# Minibinder edits against a Penicillium ribonuclease H1 N-terminal domain-containing protein

Target sequence: MYVLYKGRVDRPTIFSSWASVHPRVTGVCGAEFKEVNNLEEARASMKAKGIKEYDEVIRSTVHGSHRKARGKYYAVALGKTTGIFEDWGEVENATKGVKYACQQRFDTESEAKEFIDDWNEAFADIWRQEIRDGLKDGWRVKSLDLDLASVLTKRSNEANAESDLVSRLNQLEVSKLAR

Starting binder: NKVTPEQFAEIIKILVYVLNFNGISAKRIHDVAEDLLEFFLEMKDEEDEVDEDELKREVDEVMNEALNQ

Here is the predicted structure of the unmutated complex.
Amino acid sequence: MYVLYKGRVDRPTIFSSWASVHPRVTGVCGAEFKEVNNLEEARASMKAKGIKEYDEVIRSTVHGSHRKARGKYYAVALGKTTGIFEDWGEVENATKGVKYACQQRFDTESEAKEFIDDWNEAFADIWRQEIRDGLKDGWRVKSLDLDLASVLTKRSNEANAESDLVSRLNQLEVSKLAR
Amino acid sequence: NKVTPEQFAEIIKILVYVLNFNGISAKRIHDVAEDLLEFFLEMKDEEDEVDEDELKREVDEVMNEALNQ
């Protein structure tokens, strides 16, 4: 369980998954969060800080399947290569030299997939919120967190495509100001 | 300085491209785009005459174009 007080969120939030926290705190100056053992401790932590309005994003427990797990599953949500691996050597290759790599080991493939899905949902939600903030506060070059695209892109080896997208967003702000 | 409907559609196109490039599912991308469209329409001033149906069609077209590349 994770209690996120400050980061890329609208308000304090309790998350069950590290994948939901990682993109919301990575590269954020003044991010504040902690890991706790259970939901009761997470709620107590919010109360202790006087936080009355907060969200809870809690995954279901195990997907009650009687599938016989045969090995260790490693989920790589952010790295040179993303996906589910059963061999640590593959995980090391996928994450070596990647700043802010995000990965975790699970007993089941279903849990590993949920971890990757959680990371993707967080990434999409952060972009959604950044756009909403820009729409609300007036569009400027600094109103988008362009560092998110440069820090948290899954396909780091396609830098030209990413650079083009960032330039297009910046052109929209420049064009608006010029008019 | 408010974002025009035309600028909004371009922002959505760029967002959809960024999310799709990063492997976000088409369903999730659609949900994000719909949320932003509803938010944009709620924020328009009384003075702004926005053809909501035309904007919705334009956003759908932009999403289909970007997701199909």

All structures here, and all gains, losses and neutral effects, are computational estimates rather than measurements.

## 1. I11L/L19K/I24W/F39L

Problem: The baseline, the best design so far, is the starting binder. Its Ile11 touches target Ile131, Trp139 and Leu172, and its Leu19 touches target Phe123, Ala124 and Trp127. Binder Ile24 meets target Asn120 and Phe123, while binder Phe39 meets target Arg132 and Leu135. True or false: with I11L/L19K/I24W/F39L, predicted binding falls below the baseline.

Solution: True, and by a wide margin. No reliable bound structure emerges. Burying lysine's charge against aromatic rings is a plausible cause, although any of the edits could contribute.

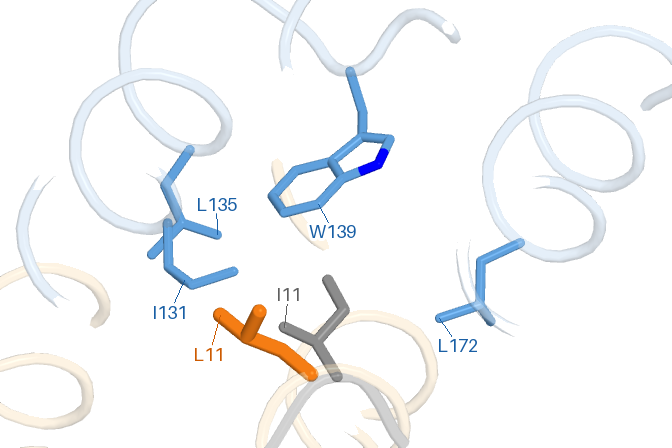
I11L overlaid on the baseline pose near target Ile131, Trp139 and Leu172, with the old side chain gray, the new one orange and target residues blue. These views use one predicted model apiece and draw its polar contacts as dashes; only those that persist from model to model count as bonds in the text.

## 2. F21N

Problem: Phe21, in the binder's first helix, lies against target Arg155 and Glu158. Is F21N worth synthesizing for tighter binding?

Solution: Likely yes: predicted binding improves, and this mutant becomes the baseline. Asn21 makes a backbone hydrogen bond to target Ser156. A small polar residue may suit these charged surroundings better than a bulky ring.

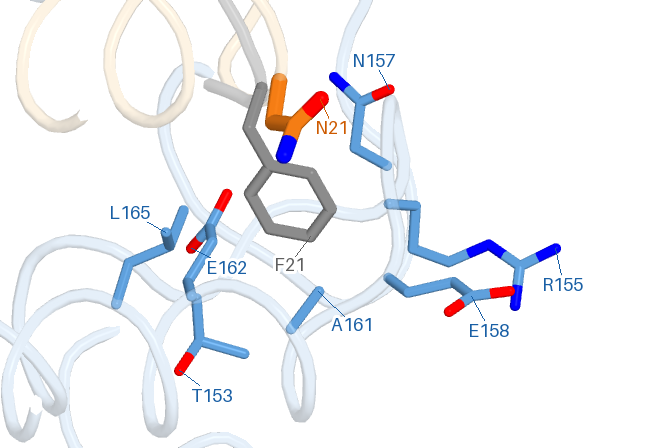
F21N near target Arg155, Asn157 and Glu158.

## 3. I11V/D35K/M43Y

Problem: Binder Ile11 touches target Ile131 and Trp139. In the binder's second helix, Asp35 forms salt bridges with target Arg128 and Arg132, and Met43 rests on target Leu135 and Lys136. Is I11V/D35K/M43Y worth pursuing?

Solution: No, predicted binding is far worse. The binder docks differently, and none of the new residues keeps a stable contact. Lysine probably repels the arginines, while the shorter valine may underfill its hydrophobic site.

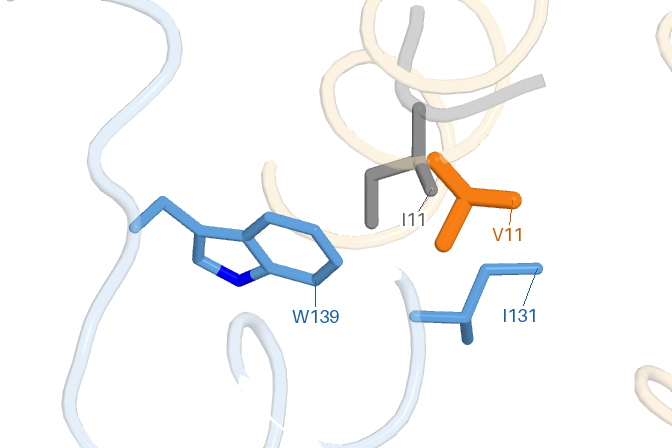
I11V near target Ile131 and Trp139, with the old binder overlaid on the new pose.

## 4. Q7E/V18W/N21T/N22I

Problem: In the binder's first helix, Gln7 has no lasting contact, Val18 touches target Phe123, Trp127 and Leu165, Asn21 bonds to target Ser156, and Asn22 touches target Phe123. Does Q7E/V18W/N21T/N22I strengthen binding?

Solution: No, modelled binding weakens. Trp18 and Ile22 keep the same partners, but Glu7 and Thr21 engage nothing steadily. Binder Leu15 and Leu19 lose target Trp127, binder Ile24 loses target Phe123, and binder Arg28 approaches the like-charged target Arg128. The large tryptophan may be prying its neighbors off the surface.

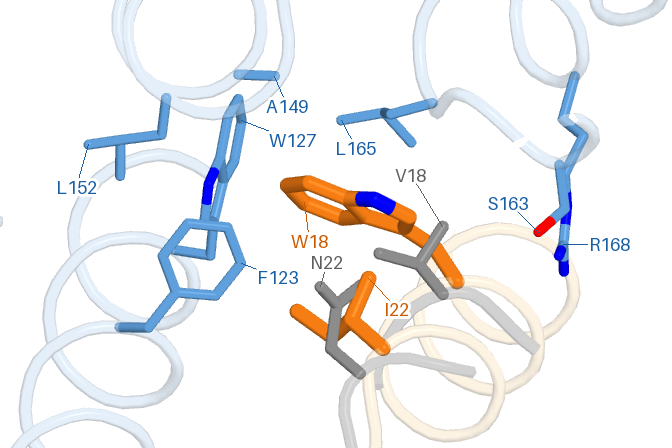
V18W and N22I near target Phe123, Trp127 and Leu165.

## 5. E10I/N21Q/D35A/L36F

Problem: Binder Glu10 pairs with target Arg168, binder Asn21 with target Ser156, and binder Asp35 with target Arg128 and Arg132. Binder Leu36 nestles against those last two arginines and target Ile131. Would dropping E10I/N21Q/D35A/L36F from a test panel mean missing a better binder?

Solution: No, predicted binding declines steeply, with no dependable docking. Removing salt bridges from both helices while enlarging residue 36 may be too much at once.

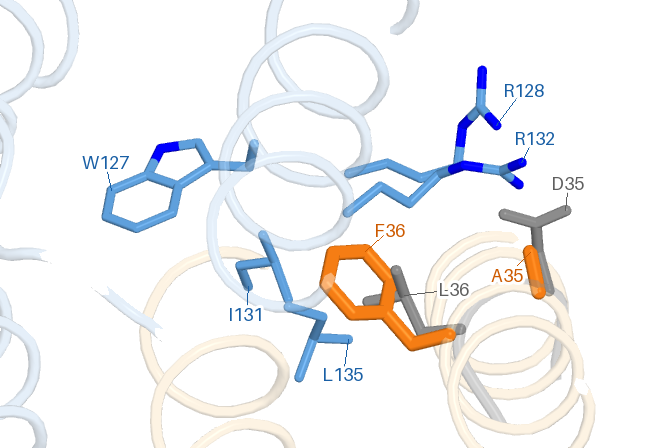
L36F and D35A overlaid on the baseline pose near target Arg128, Ile131 and Arg132.

## 6. T4D/E10R/I24V/L36G

Problem: The binder's loop residue Thr4 has no regular partner. Its Glu10 pairs with target Arg168, its Ile24 touches target Asn120 and Phe123, and its Leu36 touches target Arg128, Ile131 and Arg132. Does T4D/E10R/I24V/L36G gain or lose affinity?

Solution: It loses predicted affinity. Asp4 stays free, Arg10 trades the salt bridge for target Leu172, Val24 meets target Ala124, and Gly36 only grazes target Ile131 and Leu135. Binder Val32 and Phe40 gain contacts, while binder Ile11 loses target Ile131. Charge reversal and the missing leucine side chain are both likely costs.

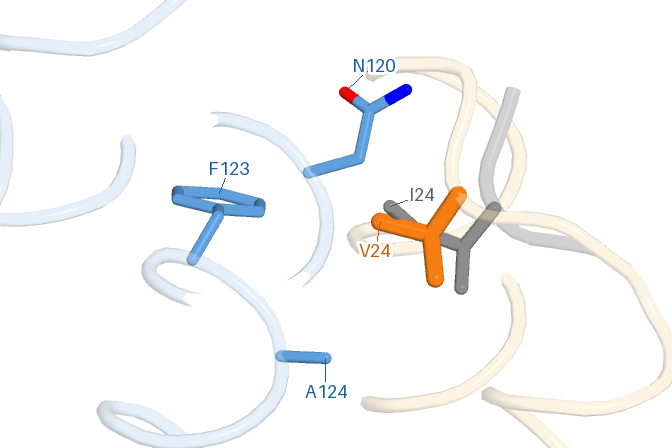
I24V near target Asn120, Phe123 and Ala124.

## 7. K2R/N21F/D35N/L36K

Problem: Binder Lys2 has no stable contact, and binder Asn21 bonds to target Ser156. Binder Asp35 and Leu36 face target Arg128 and Arg132, with the leucine also on target Ile131. True or false: K2R/N21F/D35N/L36K is predicted to bind less well than the baseline.

Solution: True, much less well, and its placement is uncertain. It undoes the helpful F21N edit and puts lysine between positive target side chains, where repulsion seems likely.

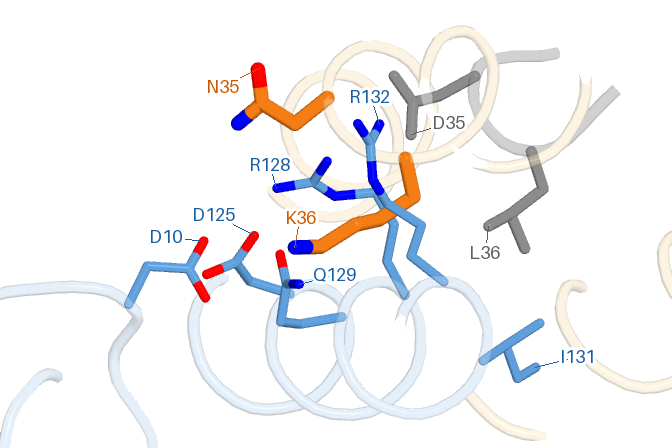
L36K and D35N overlaid on the baseline pose near target Arg128, Ile131 and Arg132.

## 8. T4K

Problem: Thr4, in the binder's opening loop, makes no lasting target contact. If tighter binding is the goal, is T4K worth making?

Solution: Probably not; predicted binding is about the same, so the baseline stays. Lys4 also finds no steady partner, which likely explains why its charge matters little.

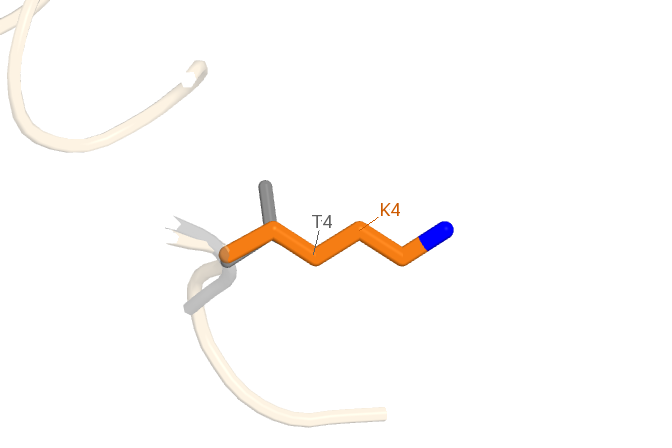
T4K with the old binder overlaid on the new pose and no target residue close enough to draw.

## 9. E10K/L36R/F39Y

Problem: Binder Glu10 pairs with target Arg168, binder Leu36 touches target Arg128, Ile131 and Arg132, and binder Phe39 covers target Arg132, Leu135 and Lys136. Does E10K/L36R/F39Y deserve follow-up?

Solution: No, computed binding is far worse, and no trustworthy complex forms. Lys10 and Arg36 both bring positive charge to sites facing target arginines, a probable mismatch. The tyrosine's share is unknown.

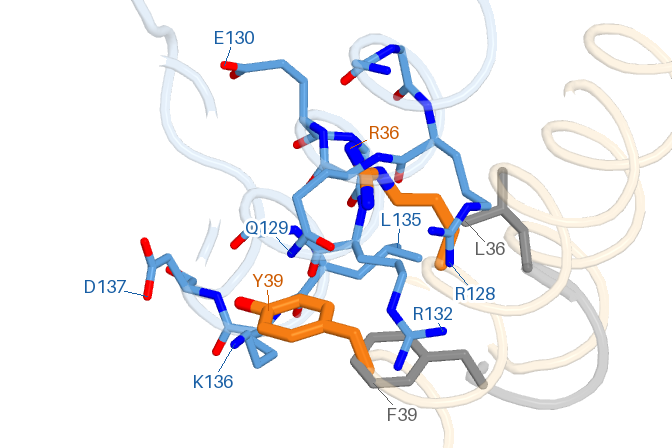
L36R and F39Y overlaid on the baseline pose near target Arg128, Ile131, Arg132, Leu135 and Lys136.

## 10. K2E/F8Q/D35N

Problem: Binder Lys2 has no steady partner, binder Phe8 rests on target Leu135, and binder Asp35 pairs with target Arg128 and Arg132. Does K2E/F8Q/D35N tighten binding?

Solution: No, predicted binding gets much weaker, without a convincing pose. Glutamine is a poor hydrophobic substitute for phenylalanine and may also loosen the binder's core, but these edits cannot be judged separately.

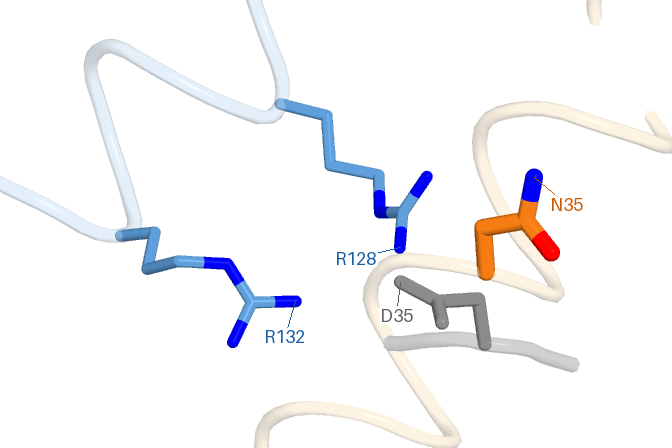
D35N near target Arg128 and Arg132.

## 11. N1Q/I14Y/R28T/D35N

Problem: Binder Asn1 brushes target Gly138, and binder Ile14, in the first helix, touches target Leu165, Arg168, Leu169 and Leu172. Binder Arg28 touches target Ala124 and pairs with target Glu121, while binder Asp35 pairs with target Arg128 and Arg132. Would skipping N1Q/I14Y/R28T/D35N mean missing a better binder?

Solution: Yes, predicted binding improves, and all four edits enter the baseline. Tyr14 reaches target Trp127, Leu146, Ala161, Glu162 and Leu165, and Asn35 hydrogen-bonds to target Arg128. Gln1 and Thr28 make only glancing contacts. Binder Val32 gains target Ala124, while binder Met43 loses target Lys136.

The ring's broader reach may outweigh the lost salt bridges, though no edit is isolated. The result also suggests that D35N alone does not explain mutants 7 and 10.

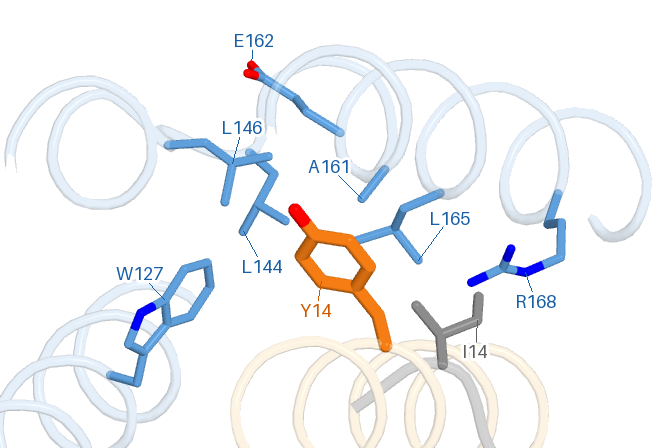
I14Y near target Trp127, Leu146, Ala161, Glu162 and Leu165.

## 12. Y14V/L19T/I24L/L36N

Problem: Binder Tyr14 spans the target patch around Trp127 and Leu165, and binder Leu19 touches target Phe123, Ala124 and Trp127. Binder Ile24 meets target Asn120 and Phe123, and binder Leu36 meets target Arg128, Ile131 and Arg132. Does affinity rise or fall with Y14V/L19T/I24L/L36N?

Solution: Predicted affinity falls sharply, and the binding mode is unresolved. Shrinking the tyrosine and making both leucines polar probably removes too much hydrophobic surface.

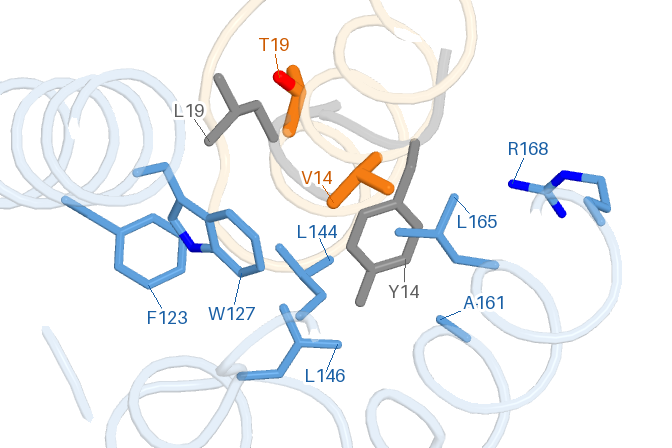
Y14V and L19T overlaid on the baseline pose near target Phe123, Trp127 and Leu165.

## 13. I11Y

Problem: Ile11, in the binder's first helix, sits among target Ile131, Trp139 and Leu169. True or false: I11Y lowers predicted binding.

Solution: True, it is expected to bind less well. Tyr11 keeps only target Trp139, and the binder shifts, pulling its Glu10 off target Leu172 and its Val32 off target Ala124. This hydrophobic site seems to fit a compact branched side chain better than a long ring with a polar tip.

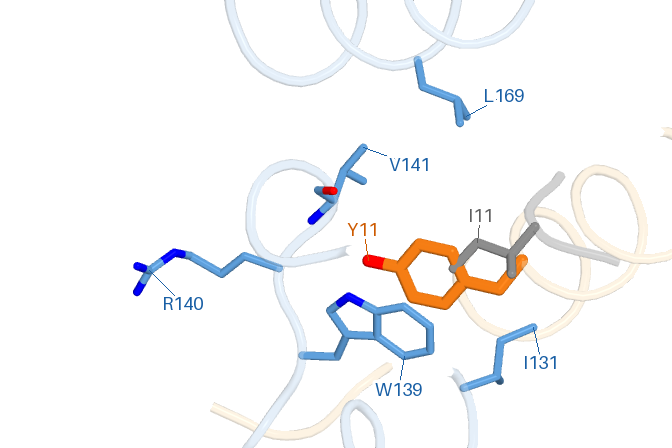
I11Y near target Ile131, Trp139 and Leu169.

## 14. V18M/K44L/E49G

Problem: Binder Val18 touches target Trp127 and Glu158, while the binder's loop residues Lys44 and Glu49 have no lasting contacts. Is V18M/K44L/E49G worth synthesizing?

Solution: Likely yes; modelled binding improves, and this mutant becomes the baseline. Met18 reaches target Phe123, Trp127, Ala161 and Glu162. Binder Ile11 gains target Leu172 and binder Tyr14 gains target Asp164, although binder Glu10 loses target Leu172 and binder Leu19 loses target Trp127.

Flexible methionine may fill space that valine leaves open, without tryptophan's rigid bulk. Leu44 and Gly49 stay off the interface but could help indirectly.

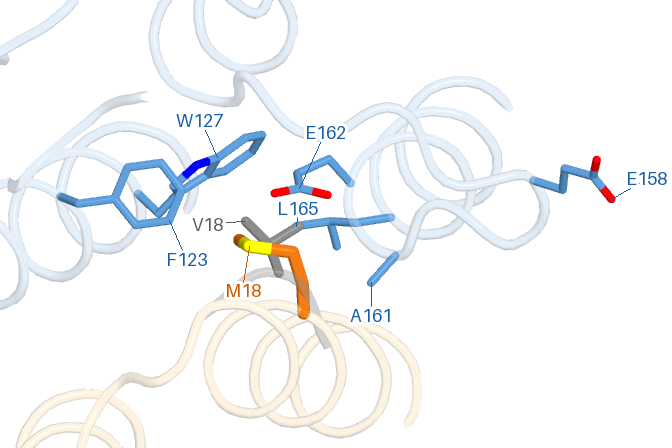
V18M near target Phe123, Trp127, Ala161 and Glu162.

## 15. L19W/I24V/F39I

Problem: Binder Leu19 touches target Phe123 and Ala124, binder Ile24 touches target Asn120, and binder Phe39 covers target Arg132, Leu135 and Lys136. Is L19W/I24V/F39I worth pursuing?

Solution: No, predicted binding worsens. Trp19 adds target Trp127 and Val24 adds target Ala124, but Ile39 keeps only target Arg132. The pose shifts, separating binder Tyr17 and Met18 from target Ala161, and the methionine from target Phe123. Crowding at 19 and reduced coverage at 39 may both contribute.

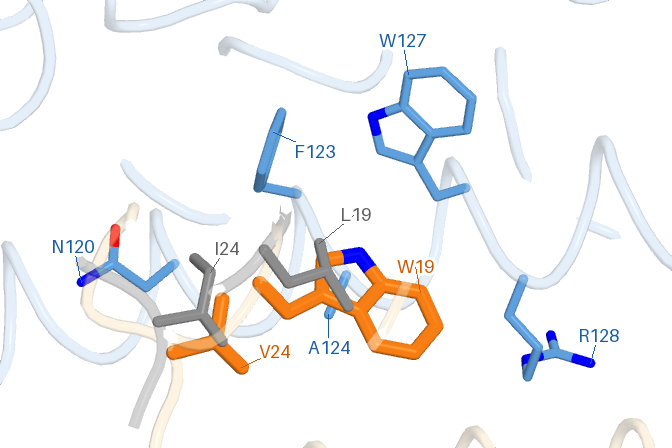
L19W and I24V near target Asn120, Phe123, Ala124 and Trp127.

## 16. N21L/I24T/L36W

Problem: Binder Asn21 now touches target Ala161, binder Ile24 touches target Asn120, and binder Leu36 lies against target Arg128, Ile131 and Arg132. Does N21L/I24T/L36W strengthen binding?

Solution: No, predicted binding is far weaker, with no credible docked arrangement. Tryptophan may overfill the leucine's site, though the other edits could share the blame.

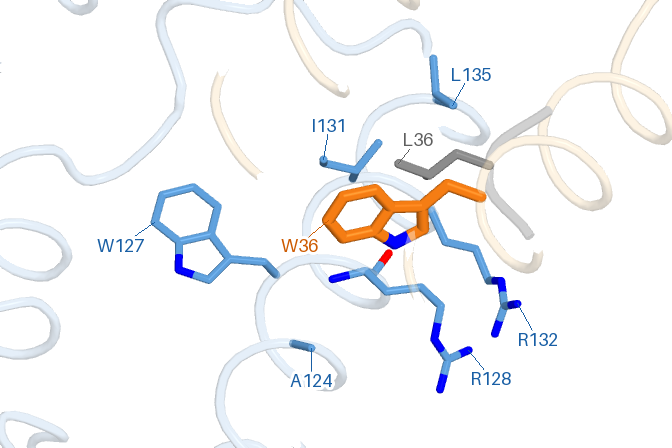
L36W overlaid on the baseline pose near target Arg128, Ile131 and Arg132.

## What this target wants from a binder

The best design is mutant 14, carrying N1Q/I14Y/V18M/F21N/R28T/D35N/K44L/E49G. It is predicted to bind far better than the start, with a confidently modelled interface.

Final binder: QKVTPEQFAEIIKYLVYMLNNNGISAKTIHDVAENLLEFFLEMLDEEDGVDEDELKREVDEVMNEALNQ

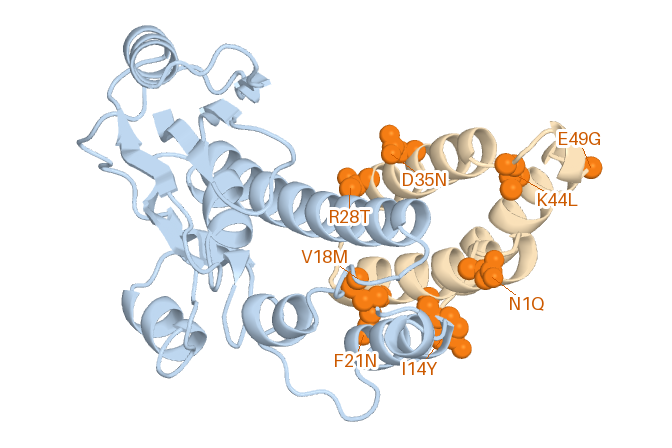
The final complex, with the target pale blue, the binder pale orange and side chains that differ from the start as orange spheres.

On the binder's first helix, the predictions favor hydrophobic side chains of well-matched size. Ile11 fits against target Ile131, Leu169 and Leu172, while Leu15, Met18 and Leu19 cover the target's Phe123 and Trp127 patch. Binder Tyr14 lies on target Leu165 and hydrogen-bonds to target Arg168, which also pairs with the acidic binder Glu10. Small, polar asparagine is preferred to phenylalanine at binder position 21.

On the second helix, they favor keeping Leu36 against target Ile131, with Phe39 and Met43 joining binder Phe8 around target Leu135. Binder position 35 accepts aspartate or asparagine facing target Arg128.

The predictions argue against positive charge at binder positions 10, 35 and 36, polar replacements at 8, 19 and 36, and bulky rings at 11, 18, 19 and 36. Every mutant that replaces Leu36 fares worse. Among these cautions, only tyrosine at 11 is tested alone; the rest are inferences from combined edits.